Interviewer: The target is a plasmid stabilization protein: MGVLIQEAASFRLDEIYRYTRDTWGDDQAEKYITGLWIEMQGASSRPVPAEFGVNGYFFRYQSHFVYWRRLSSGDIGIVTILHQRMHQIAQLKDEFGD

The starting antibody Fv is: VH: EVQLVQSGAEVKKPGSSVKVSCKASGGSFSNSIISWVRQAPGQGLEWMGVIFQAFRKRNYAQKFQGRVTITADESTSTAYMELSSLRSEDTAVYYCAREQLGPGPGISWGQGTLVTVSS VL: NFMLTQPHSVSESPGKTVTISCTRSSGSIGLNAVQWYQQRPGSAPTTVIYEDTKRPSGVPDRFSGSIDSSSNSASLTISGLKTEDEADYYCQSLSLYSADTVFGGGTKLTVL

Folding the sequences together gives this model.
Amino acid sequence: MGVLIQEAASFRLDEIYRYTRDTWGDDQAEKYITGLWIEMQGASSRPVPAEFGVNGYFFRYQSHFVYWRRLSSGDIGIVTILHQRMHQIAQLKDEFGD
Amino acid sequence: EVQLVQSGAEVKKPGSSVKVSCKASGGSFSNSIISWVRQAPGQGLEWMGVIFQAFRKRNYAQKFQGRVTITADESTSTAYMELSSLRSEDTAVYYCAREQLGPGPGISWGQGTLVTVSS
Amino acid sequence: NFMLTQPHSVSESPGKTVTISCTRSSGSIGLNAVQWYQQRPGSAPTTVIYEDTKRPSGVPDRFSGSIDSSSNSASLTISGLKTEDEADYYCQSLSLYSADTVFGGGTKLTVL
């Protein structure tokens, strides 16, 4: 079982890296992205449903929510990553799509 | 060392509008999350809304929907909160509060701006 | 939306320990980050705890935050109480999906 980063999540990881680096430096940005990646590996063990019209699950890592779903292959697809202060429902409708 | 300096106190008549400024120094203004919070005399903190500057997204508390507008000017590193159709119960100290994107040391607060609405 | 309920007031003697509770009325306290703010009379609030348990630089380690999933609450604990700790304290969290900010009603700490 693997973890696949979907296009929207990949874009969000790049954003998170850049603004963390710009604010706190390379070491903090690398630490944060590594922590997100580690937590993604365990996401399917404790699924928490995202209950507002999206077919998926989520978890929190520090300042961000990570949204994921099960793929037909049995892998985990990381759909998107949103800062906790963003309006989650509006962004999820755009990025979960269908 | 992030600092937030707000505009001075204002006295307003009912039915008018007020626009409070919040000038940020230090850090990245484009990566700022800026909230507006007010406190009526003897009362607690009340959230009014937020601007997520990097993505130009705004979220307003339902109580203020239609009366509040939050904006920002990157060239002056200044956020604004405008409250229209003022009433006496809008008398309060208005605070801006700033957080940076990514992990960080939490929220910094401006000094507050007293707005008095009197007939 | 939800409410965050705090006691109206607490008091304790200098050198002792006080705990201020913050109970979330709906949704899990553990899903959204909890902040704590100190506000002295006539002053703007300042952050003493962010992301449940973290202290900003300059905040003494006698300030600590915790989460209790079983009571669906957060707590601010202040040990070694000093007279300068006398202030109003507010907890704050977010609604899960709309990210609305919600403050607790505030707790007046008196150091006797």
């Amino acid at each position: 079982m693997g973890v696949l980063i979907q296009e929207a999540a990949s874009f969000r990881l790049d954003e998170i890296y850049r603004y963390t680096r710009d604010t706190w430096g390379d070491d903090q940005a690398e630490k944060y992205i590594t922590g997100l990646w580690i937590e993604m590996q365990g996401a399917s063990s404790r699924p928490v449903p995202a209950e507002f019209g999206v077919n998926g699950y989520f978890f929190r890592y520090q300042s961000h929510f990570v949204y994921w779903r099960r793929l037909s292959s049995g892998d985990i697809g990381i759909v998107t990553i949103l800062h906790q202060r963003m309006h989650q429902i509006a962004q999820l409708k755009d990025e979960f799509g269908d | 060392e992030v600092q937030l300096v707000q505009s001075g106190a204002e006295v307003k008549k009912p039915g008018s509008s007020v626009k409070v400024s919040c000038k940020a120094s230090g850090g990245s203004f484009s990566n700022s999350i800026i909230s507006w919070v007010r406190q009526a005399p003897g009362q607690g903190l009340e959230w009014m809304g937020v601007i997520f500057q990097a993505f130009r997204k705004r979220n307003y508390a339902q109580k203020f929907q239609g009366r509040v507008t939050i904006t920002a000017d990157e060239s002056t590193s200044t956020a604004y909160m405008e409250l229209s159709s003022l009433r006496s119960e809008d008398t309060a100290v208005y605070y801006c509060a700033r957080e940076q994107l990514g992990p960080g040391p939490g929220i910094s607060w401006g000094q507050g701006t007293l707005v008095t609405v009197s007939s | 939306n939800f409410m965050l309920t705090q006691p109206h007031s607490v008091s304790e003697s200098p050198g002792k320990t006080v705990t201020i509770s913050c109970t979330r009325s709906s949704g899990s306290i553990g899903l959204n980050a909890v902040q704590w703010y100190q506000q002295r009379p006539g002053s703007a609030p300042t952050t003493v705890i962010y992301e449940d348990t973290k202290r900003p630089s300059g905040v003494p380690d006698r300030f600590s935050g915790s989460i209790d999933s079983s009571s669906n609450s957060a707590s601010l604990t202040i040990s070694g109480l000093k007279t300068e700790d006398e202030a109003d304290y507010y907890c704050q969290s977010l609604s899960l999906y709309s990210a609305d900010t919600v403050f607790g009603g505030g707790t007046k700490l008196t150091v006797l």

Where do they meet?

Designer: The target's Arg85 loop lies between VH and VL. VH also reaches the helix bearing target Tyr19, while VL covers strands bearing target Phe58, Arg60 and Phe65. Binder residues are marked VH or VL, numbered sequentially along each chain. All structures are computed, and each effect comes from comparing predicted interfaces, with nothing measured.

Interviewer: Is VH I33W + VH P103W a stronger or weaker binder than the start?

Designer: A weaker one, by prediction. Originally, VH Ile33 rests against target Arg85, and VH Pro103 fits among target Thr20, Trp24, Gln28 and Tyr32. The mutant cannot be placed reliably. Two tryptophans may be too bulky here, though neither is tested alone.

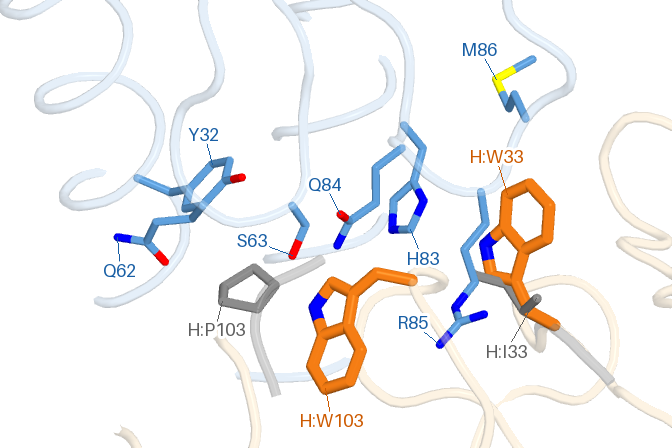
VH I33W + VH P103W overlaid on the earlier pose, with old side chains gray, new ones orange, and target residues including Tyr32 and Arg85 blue. Each close-up shows one of several predicted models, with close polar atoms joined by dashes; the text follows the consensus of the predictions, so the two can differ.

Interviewer: How would you characterise VH F52H + VL A33L?

Designer: Predicted binding is severely impaired. VH Phe52 lies against target His83, Arg85 and Met86, while VL Ala33 only grazes target Arg60 and Gln84. One position becomes more polar and the other larger, but no dependable pose emerges to show which matters.

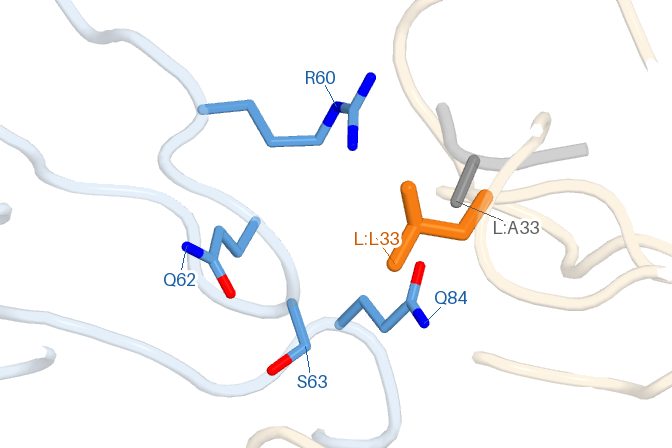
VL A33L beside target Arg60, Gln62 and Gln84.

Interviewer: Should I worry about VH N31L + VH I107R?

Designer: Yes, binding is predicted to worsen greatly. VH Asn31 contacts target Tyr19, and VH Ile107 just reaches target Arg85. Putting another arginine there could cause repulsion, although the mutant's placement is too uncertain to confirm that.

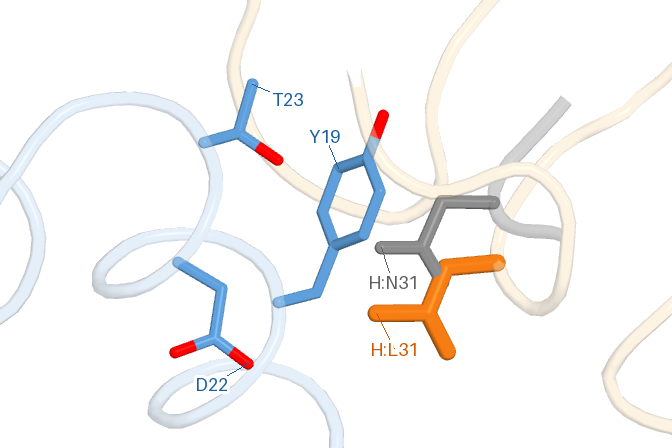
VH N31L near target Tyr19, Asp22 and Thr23.

Interviewer: Which describes VH I107E + VL L31I, stronger or weaker?

Designer: Stronger in the prediction, so it becomes the current lead, on which the next mutant builds. VH Glu107 turns a marginal contact into a salt bridge with target Arg85. VL Ile31 keeps leucine's contact with target Phe58 and its backbone hydrogen bond to target Arg60, and adds target Phe65, which VL Leu96 releases. Both charge pairing and hydrophobic fit could contribute.

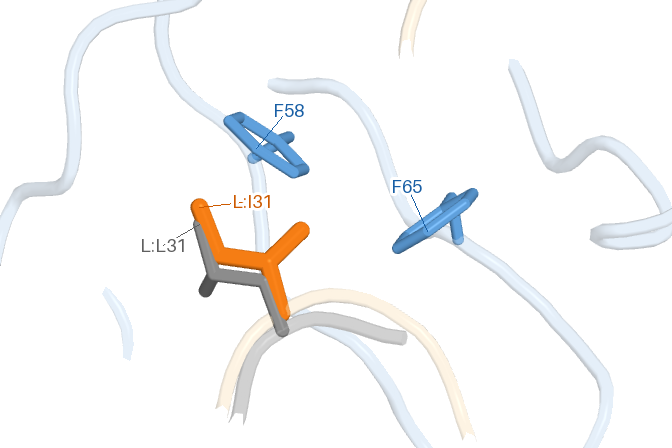
VL L31I with target Phe58 and Phe65.

Interviewer: What is the outcome of VH N31R + VH P103A?

Designer: Impaired binding, as modelled. VH Arg31 still meets target Tyr19 but brings positive charge close to target Arg18. VH Ala103 keeps target Tyr32 and makes a backbone hydrogen bond to target Thr20, yet loses proline's packing and backbone bond with target Trp24. Either repulsion or the lost ring could explain it.

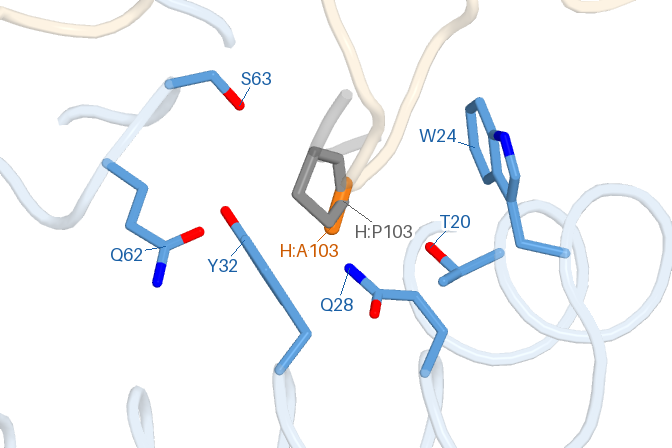
VH P103A among target Thr20, Trp24 and Tyr32.

Interviewer: Is VH L101P + VH P103Y any cause for concern?

Designer: Yes, binding is expected to weaken. VH Pro101 keeps leucine's contact with target Tyr19 but loses target His83. VH Tyr103 stays on target Tyr32 while trading target Thr20 and Trp24 for Gln28 and Gln62. Proline restricts the backbone, so relocating it may reshape the loop unfavorably.

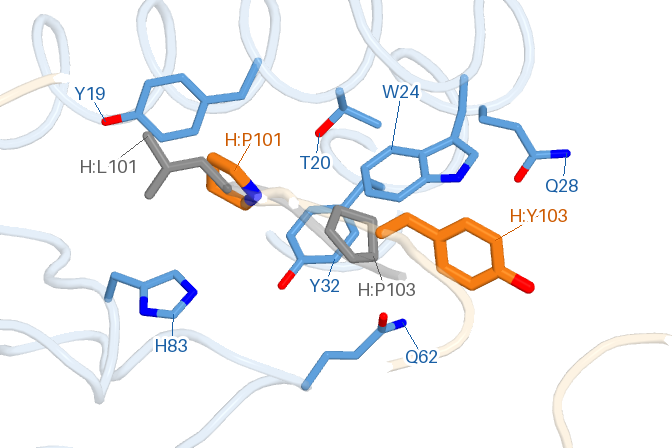
VH L101P + VH P103Y with target Tyr19, Trp24, Tyr32 and His83.

Interviewer: Does VH N31L + VL N32T bind more or less strongly than the current lead?

Designer: Far less strongly, by prediction. VH Leu31 touches target Tyr19 as asparagine does, and VL Thr32 settles against target Phe65, which VL Asn32 only brushes. VL Ser98 loses target His87, but other contacts appear, so the contacts don't explain so large a drop.

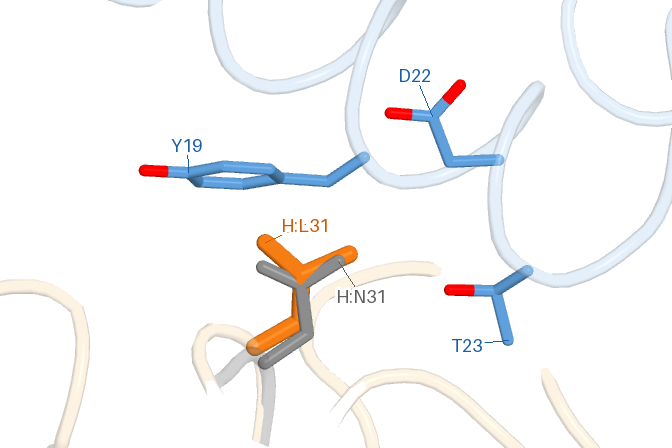
VH N31L alongside target Tyr19, Asp22 and Thr23.

Interviewer: Characterise VH E99W + VH G104W for me.

Designer: Computed binding is greatly impaired. VH Glu99 forms a salt bridge with target Arg85, whereas tryptophan hardly reaches it. VH Trp104 makes fuller contact with target Trp24 than glycine does, but that probably cannot repay the lost charge pair. Replacing a flexible glycine may also strain the loop.

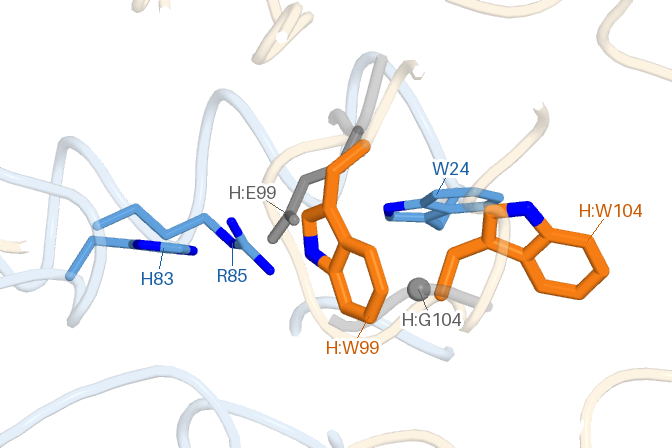
VH E99W + VH G104W near target Trp24, His83 and Arg85.

Interviewer: Need I worry about VL I31T + VL N32R?

Designer: Yes, predicted binding falls sharply. VL Thr31 keeps target Phe58 but gives up target Phe65 and the backbone bond to target Arg60. VL Arg32 takes over both, where asparagine is only marginally involved. Still, threonine may suit the aromatic patch poorly, and arginine adds positive charge near target Arg60.

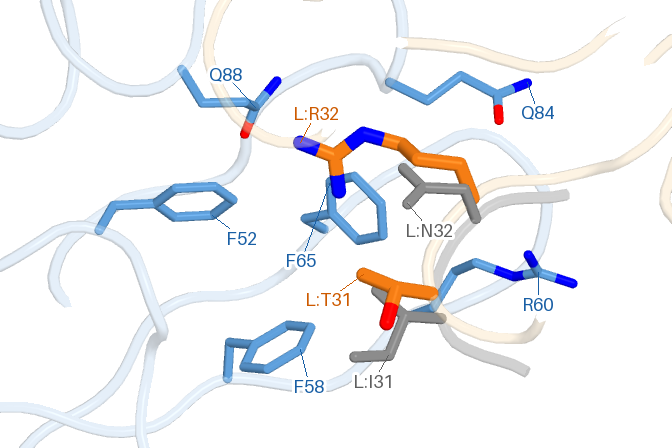
VL I31T + VL N32R with target Phe58, Arg60 and Phe65.

Interviewer: Is VH I33Q + VL L96I stronger or weaker?

Designer: Much weaker, as predicted. In the current lead, VH Ile33 contacts target His83 and Arg85, and VL Leu96 sits against target Phe52 and Phe58. The mutations change polarity at one and branching at the other, but without a trustworthy pose the cause stays open.

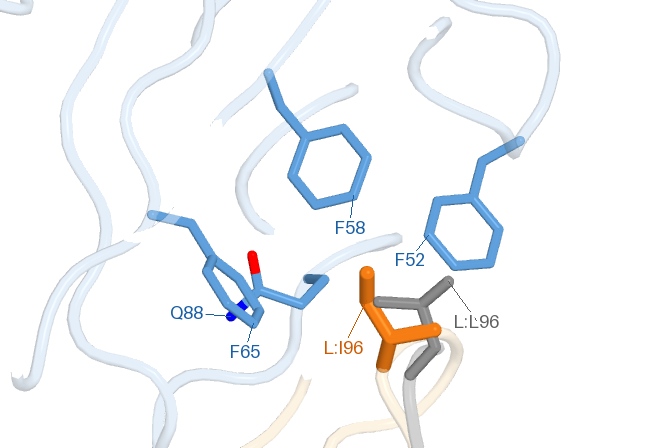
VL L96I beside target Phe52, Phe58 and Phe65.

Interviewer: How does VH F52K + VL I31M fare?

Designer: Modelled binding is impaired. VH Lys52 stays against target Arg85 and hydrogen bonds to its backbone, but loses the ring's contact with target Met86. VL Met31 retains target Phe58 while losing target Phe65 and the backbone bond to target Arg60. Isoleucine's shape may fit that patch better, though the lysine could share responsibility.

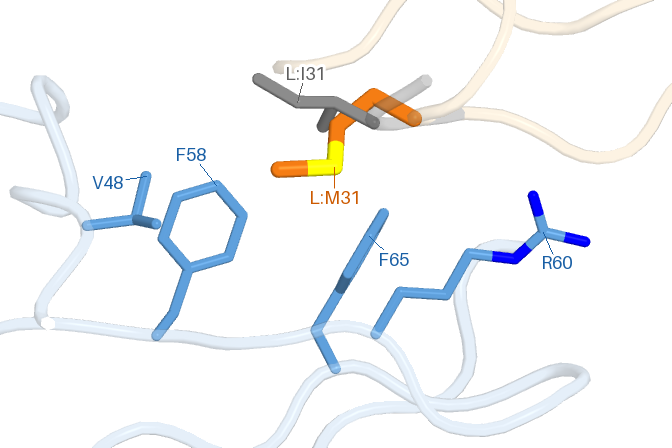
VL I31M near target Phe58, Arg60 and Phe65.

Interviewer: Should VH N31T + VH F55Y worry me?

Designer: No, it is predicted to enhance binding, and it becomes the current lead. VH Thr31 preserves the contact with target Tyr19. Where VH Phe55 touches only target Met86, tyrosine also reaches target Phe11, Arg12 and Glu15. A ring with a polar tip plausibly suits this partly charged helix face, although the mutations aren't tested separately.

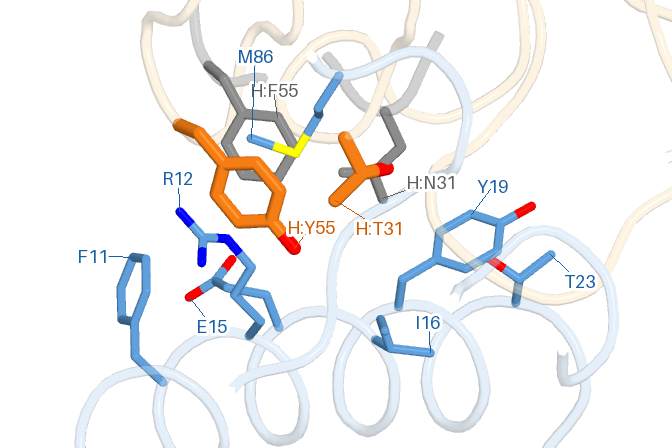
VH N31T + VH F55Y with target Phe11, Arg12, Glu15, Tyr19 and Met86.

Interviewer: Against that lead, is VH N59S + VL L96I stronger or weaker?

Designer: Weaker, in the prediction. VH Asn59 hydrogen bonds to the backbone of target Arg85 and leans on target His87, while the shorter serine holds no stable contact. VL Ile96 meets the same target phenylalanines as leucine, but neighboring VL Tyr97 loses its backbone bond to target Ile89. Either mutation may loosen the hold on this stretch.

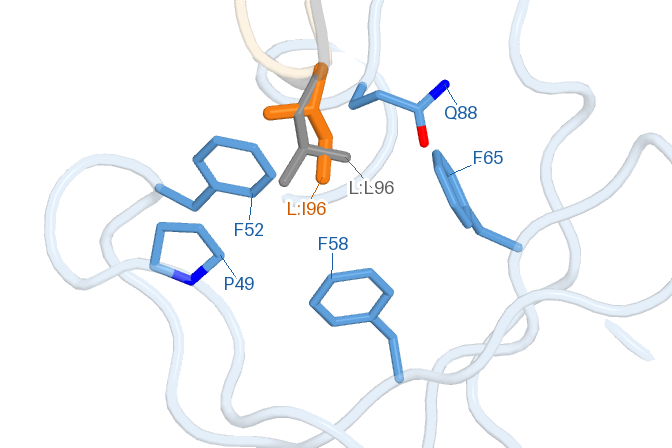
VL L96I among target Phe52, Phe58, Phe65 and Gln88.

Interviewer: What happens to binding with VH E99S + VL N32Q?

Designer: It is predicted to decline. VH Ser99 loses the salt bridge to target Arg85. VL Gln32 keeps target Phe65 but drops the backbone bond to target Arg60 that asparagine makes in this lead. Both small and large replacements of VH Glu99 accompany losses, suggesting its charge matters.

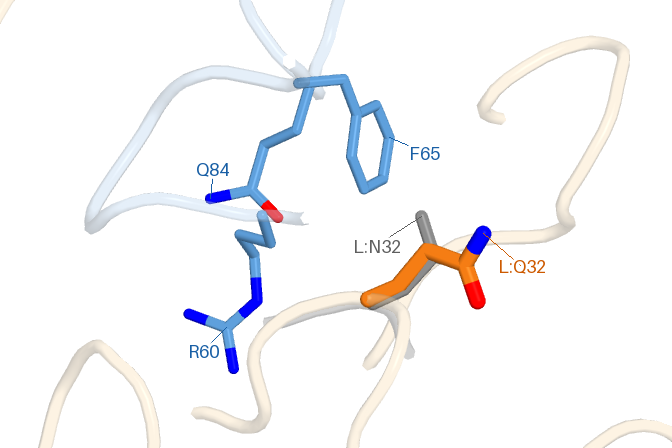
VL N32Q beside target Arg60, Phe65 and Gln84.

Interviewer: Should I be concerned about VL A33N + VL E51Y?

Designer: No, predicted binding is about the same, and the current lead stays. VL Ala33 has a backbone bond to target Gln84; asparagine hydrogen bonds to target Arg60, Gln84 and the Gln62 backbone. VL Tyr51 keeps target Gln62 and replaces glutamate's hydrogen bond to target Ser63 with packing. The new bonds may merely offset that loss and the cost of shedding water.

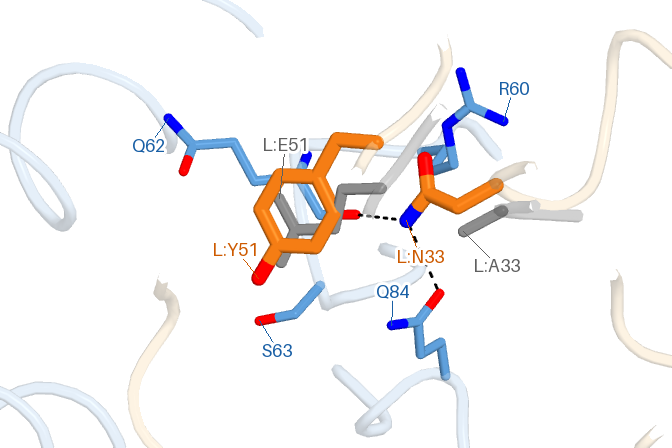
VL A33N + VL E51Y with target Arg60, Gln62, Ser63 and Gln84.

Interviewer: Does VH Y55E + VL L94Y make a stronger binder or a weaker one?

Designer: A far weaker one, as modelled. VH Glu55 gains a salt bridge to target Arg12 and keeps target Met86, but surrenders tyrosine's packing along the helix. VL Tyr94 contacts target Gln84 and Arg85 just as leucine does, while VL Asn32 loses target Arg60 and Phe65. The new charge pair apparently cannot compensate.

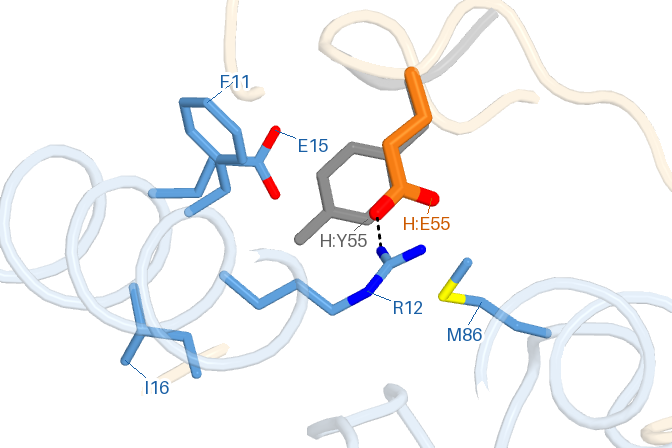
VH Y55E near target Phe11, Arg12, Glu15 and Met86.

Interviewer: How would you describe the outcome of VH I33Q + VH F52T?

Designer: Essentially unchanged predicted binding, so neither mutation is kept. VH Gln33 exchanges packing against target His83 for a hydrogen bond to the target Arg85 backbone. VH Thr52 loses the ring's contacts, and VH Glu107 loses its salt bridge. New contacts from VH Leu101 and VH Gly102 to target His83 may help balance this.

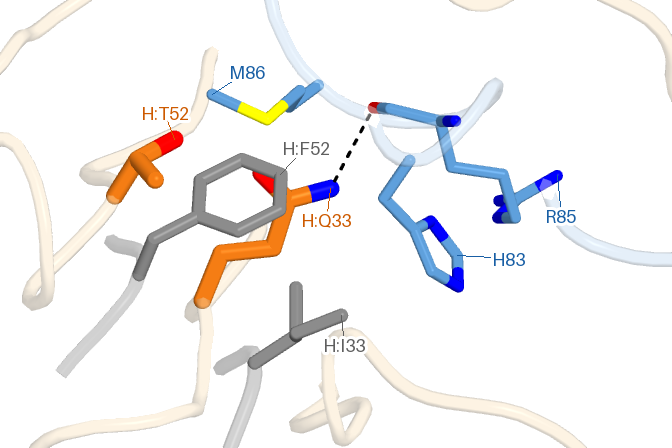
VH I33Q + VH F52T with target His83, Arg85 and Met86.

Interviewer: Which design comes out best overall?

Designer: The one carrying VH N31T + VH F55Y + VH I107E + VL L31I. Its predicted binding is far better than the start's, with moderate confidence in the interface. Its sequence is: VH: EVQLVQSGAEVKKPGSSVKVSCKASGGSFSTSIISWVRQAPGQGLEWMGVIFQAYRKRNYAQKFQGRVTITADESTSTAYMELSSLRSEDTAVYYCAREQLGPGPGESWGQGTLVTVSS VL: NFMLTQPHSVSESPGKTVTISCTRSSGSIGINAVQWYQQRPGSAPTTVIYEDTKRPSGVPDRFSGSIDSSSNSASLTISGLKTEDEADYYCQSLSLYSADTVFGGGTKLTVL

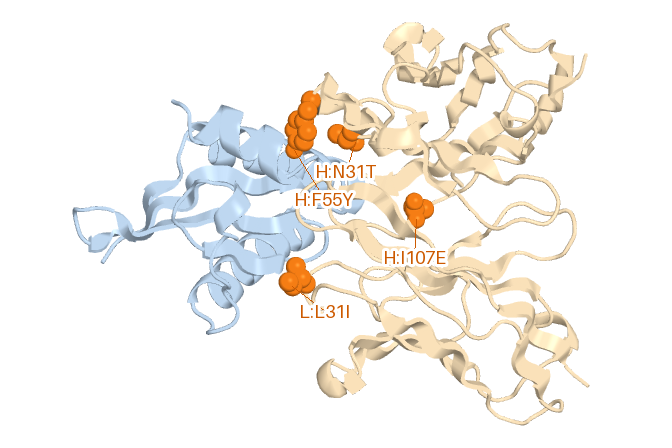
The final complex, with the target pale blue, the binder pale orange and side chains that differ from the start as orange spheres.

Interviewer: So what does this target want from a binder?

Designer: The predictions favor acidic side chains around target Arg85, at VH Glu99 and VH Glu107, although the latter's salt bridge appears replaceable by other contacts. They favor hydrophobic VL Ile31 and VL Leu96 against the target's phenylalanine patch, and VH Tyr55 spanning the helix and target Met86. They also favor keeping VH Pro103 by target Tyr32, VH Asn59 by target His87, and a small polar residue at VH position 31.

They disfavor mutants that add positive charge near target arginines, put tryptophans in the VH loops, or trade broad aromatic packing for a salt bridge. Extra hydrogen bonds bring no assured gain. Because the mutations come in pairs, each preference for a single position remains an inference.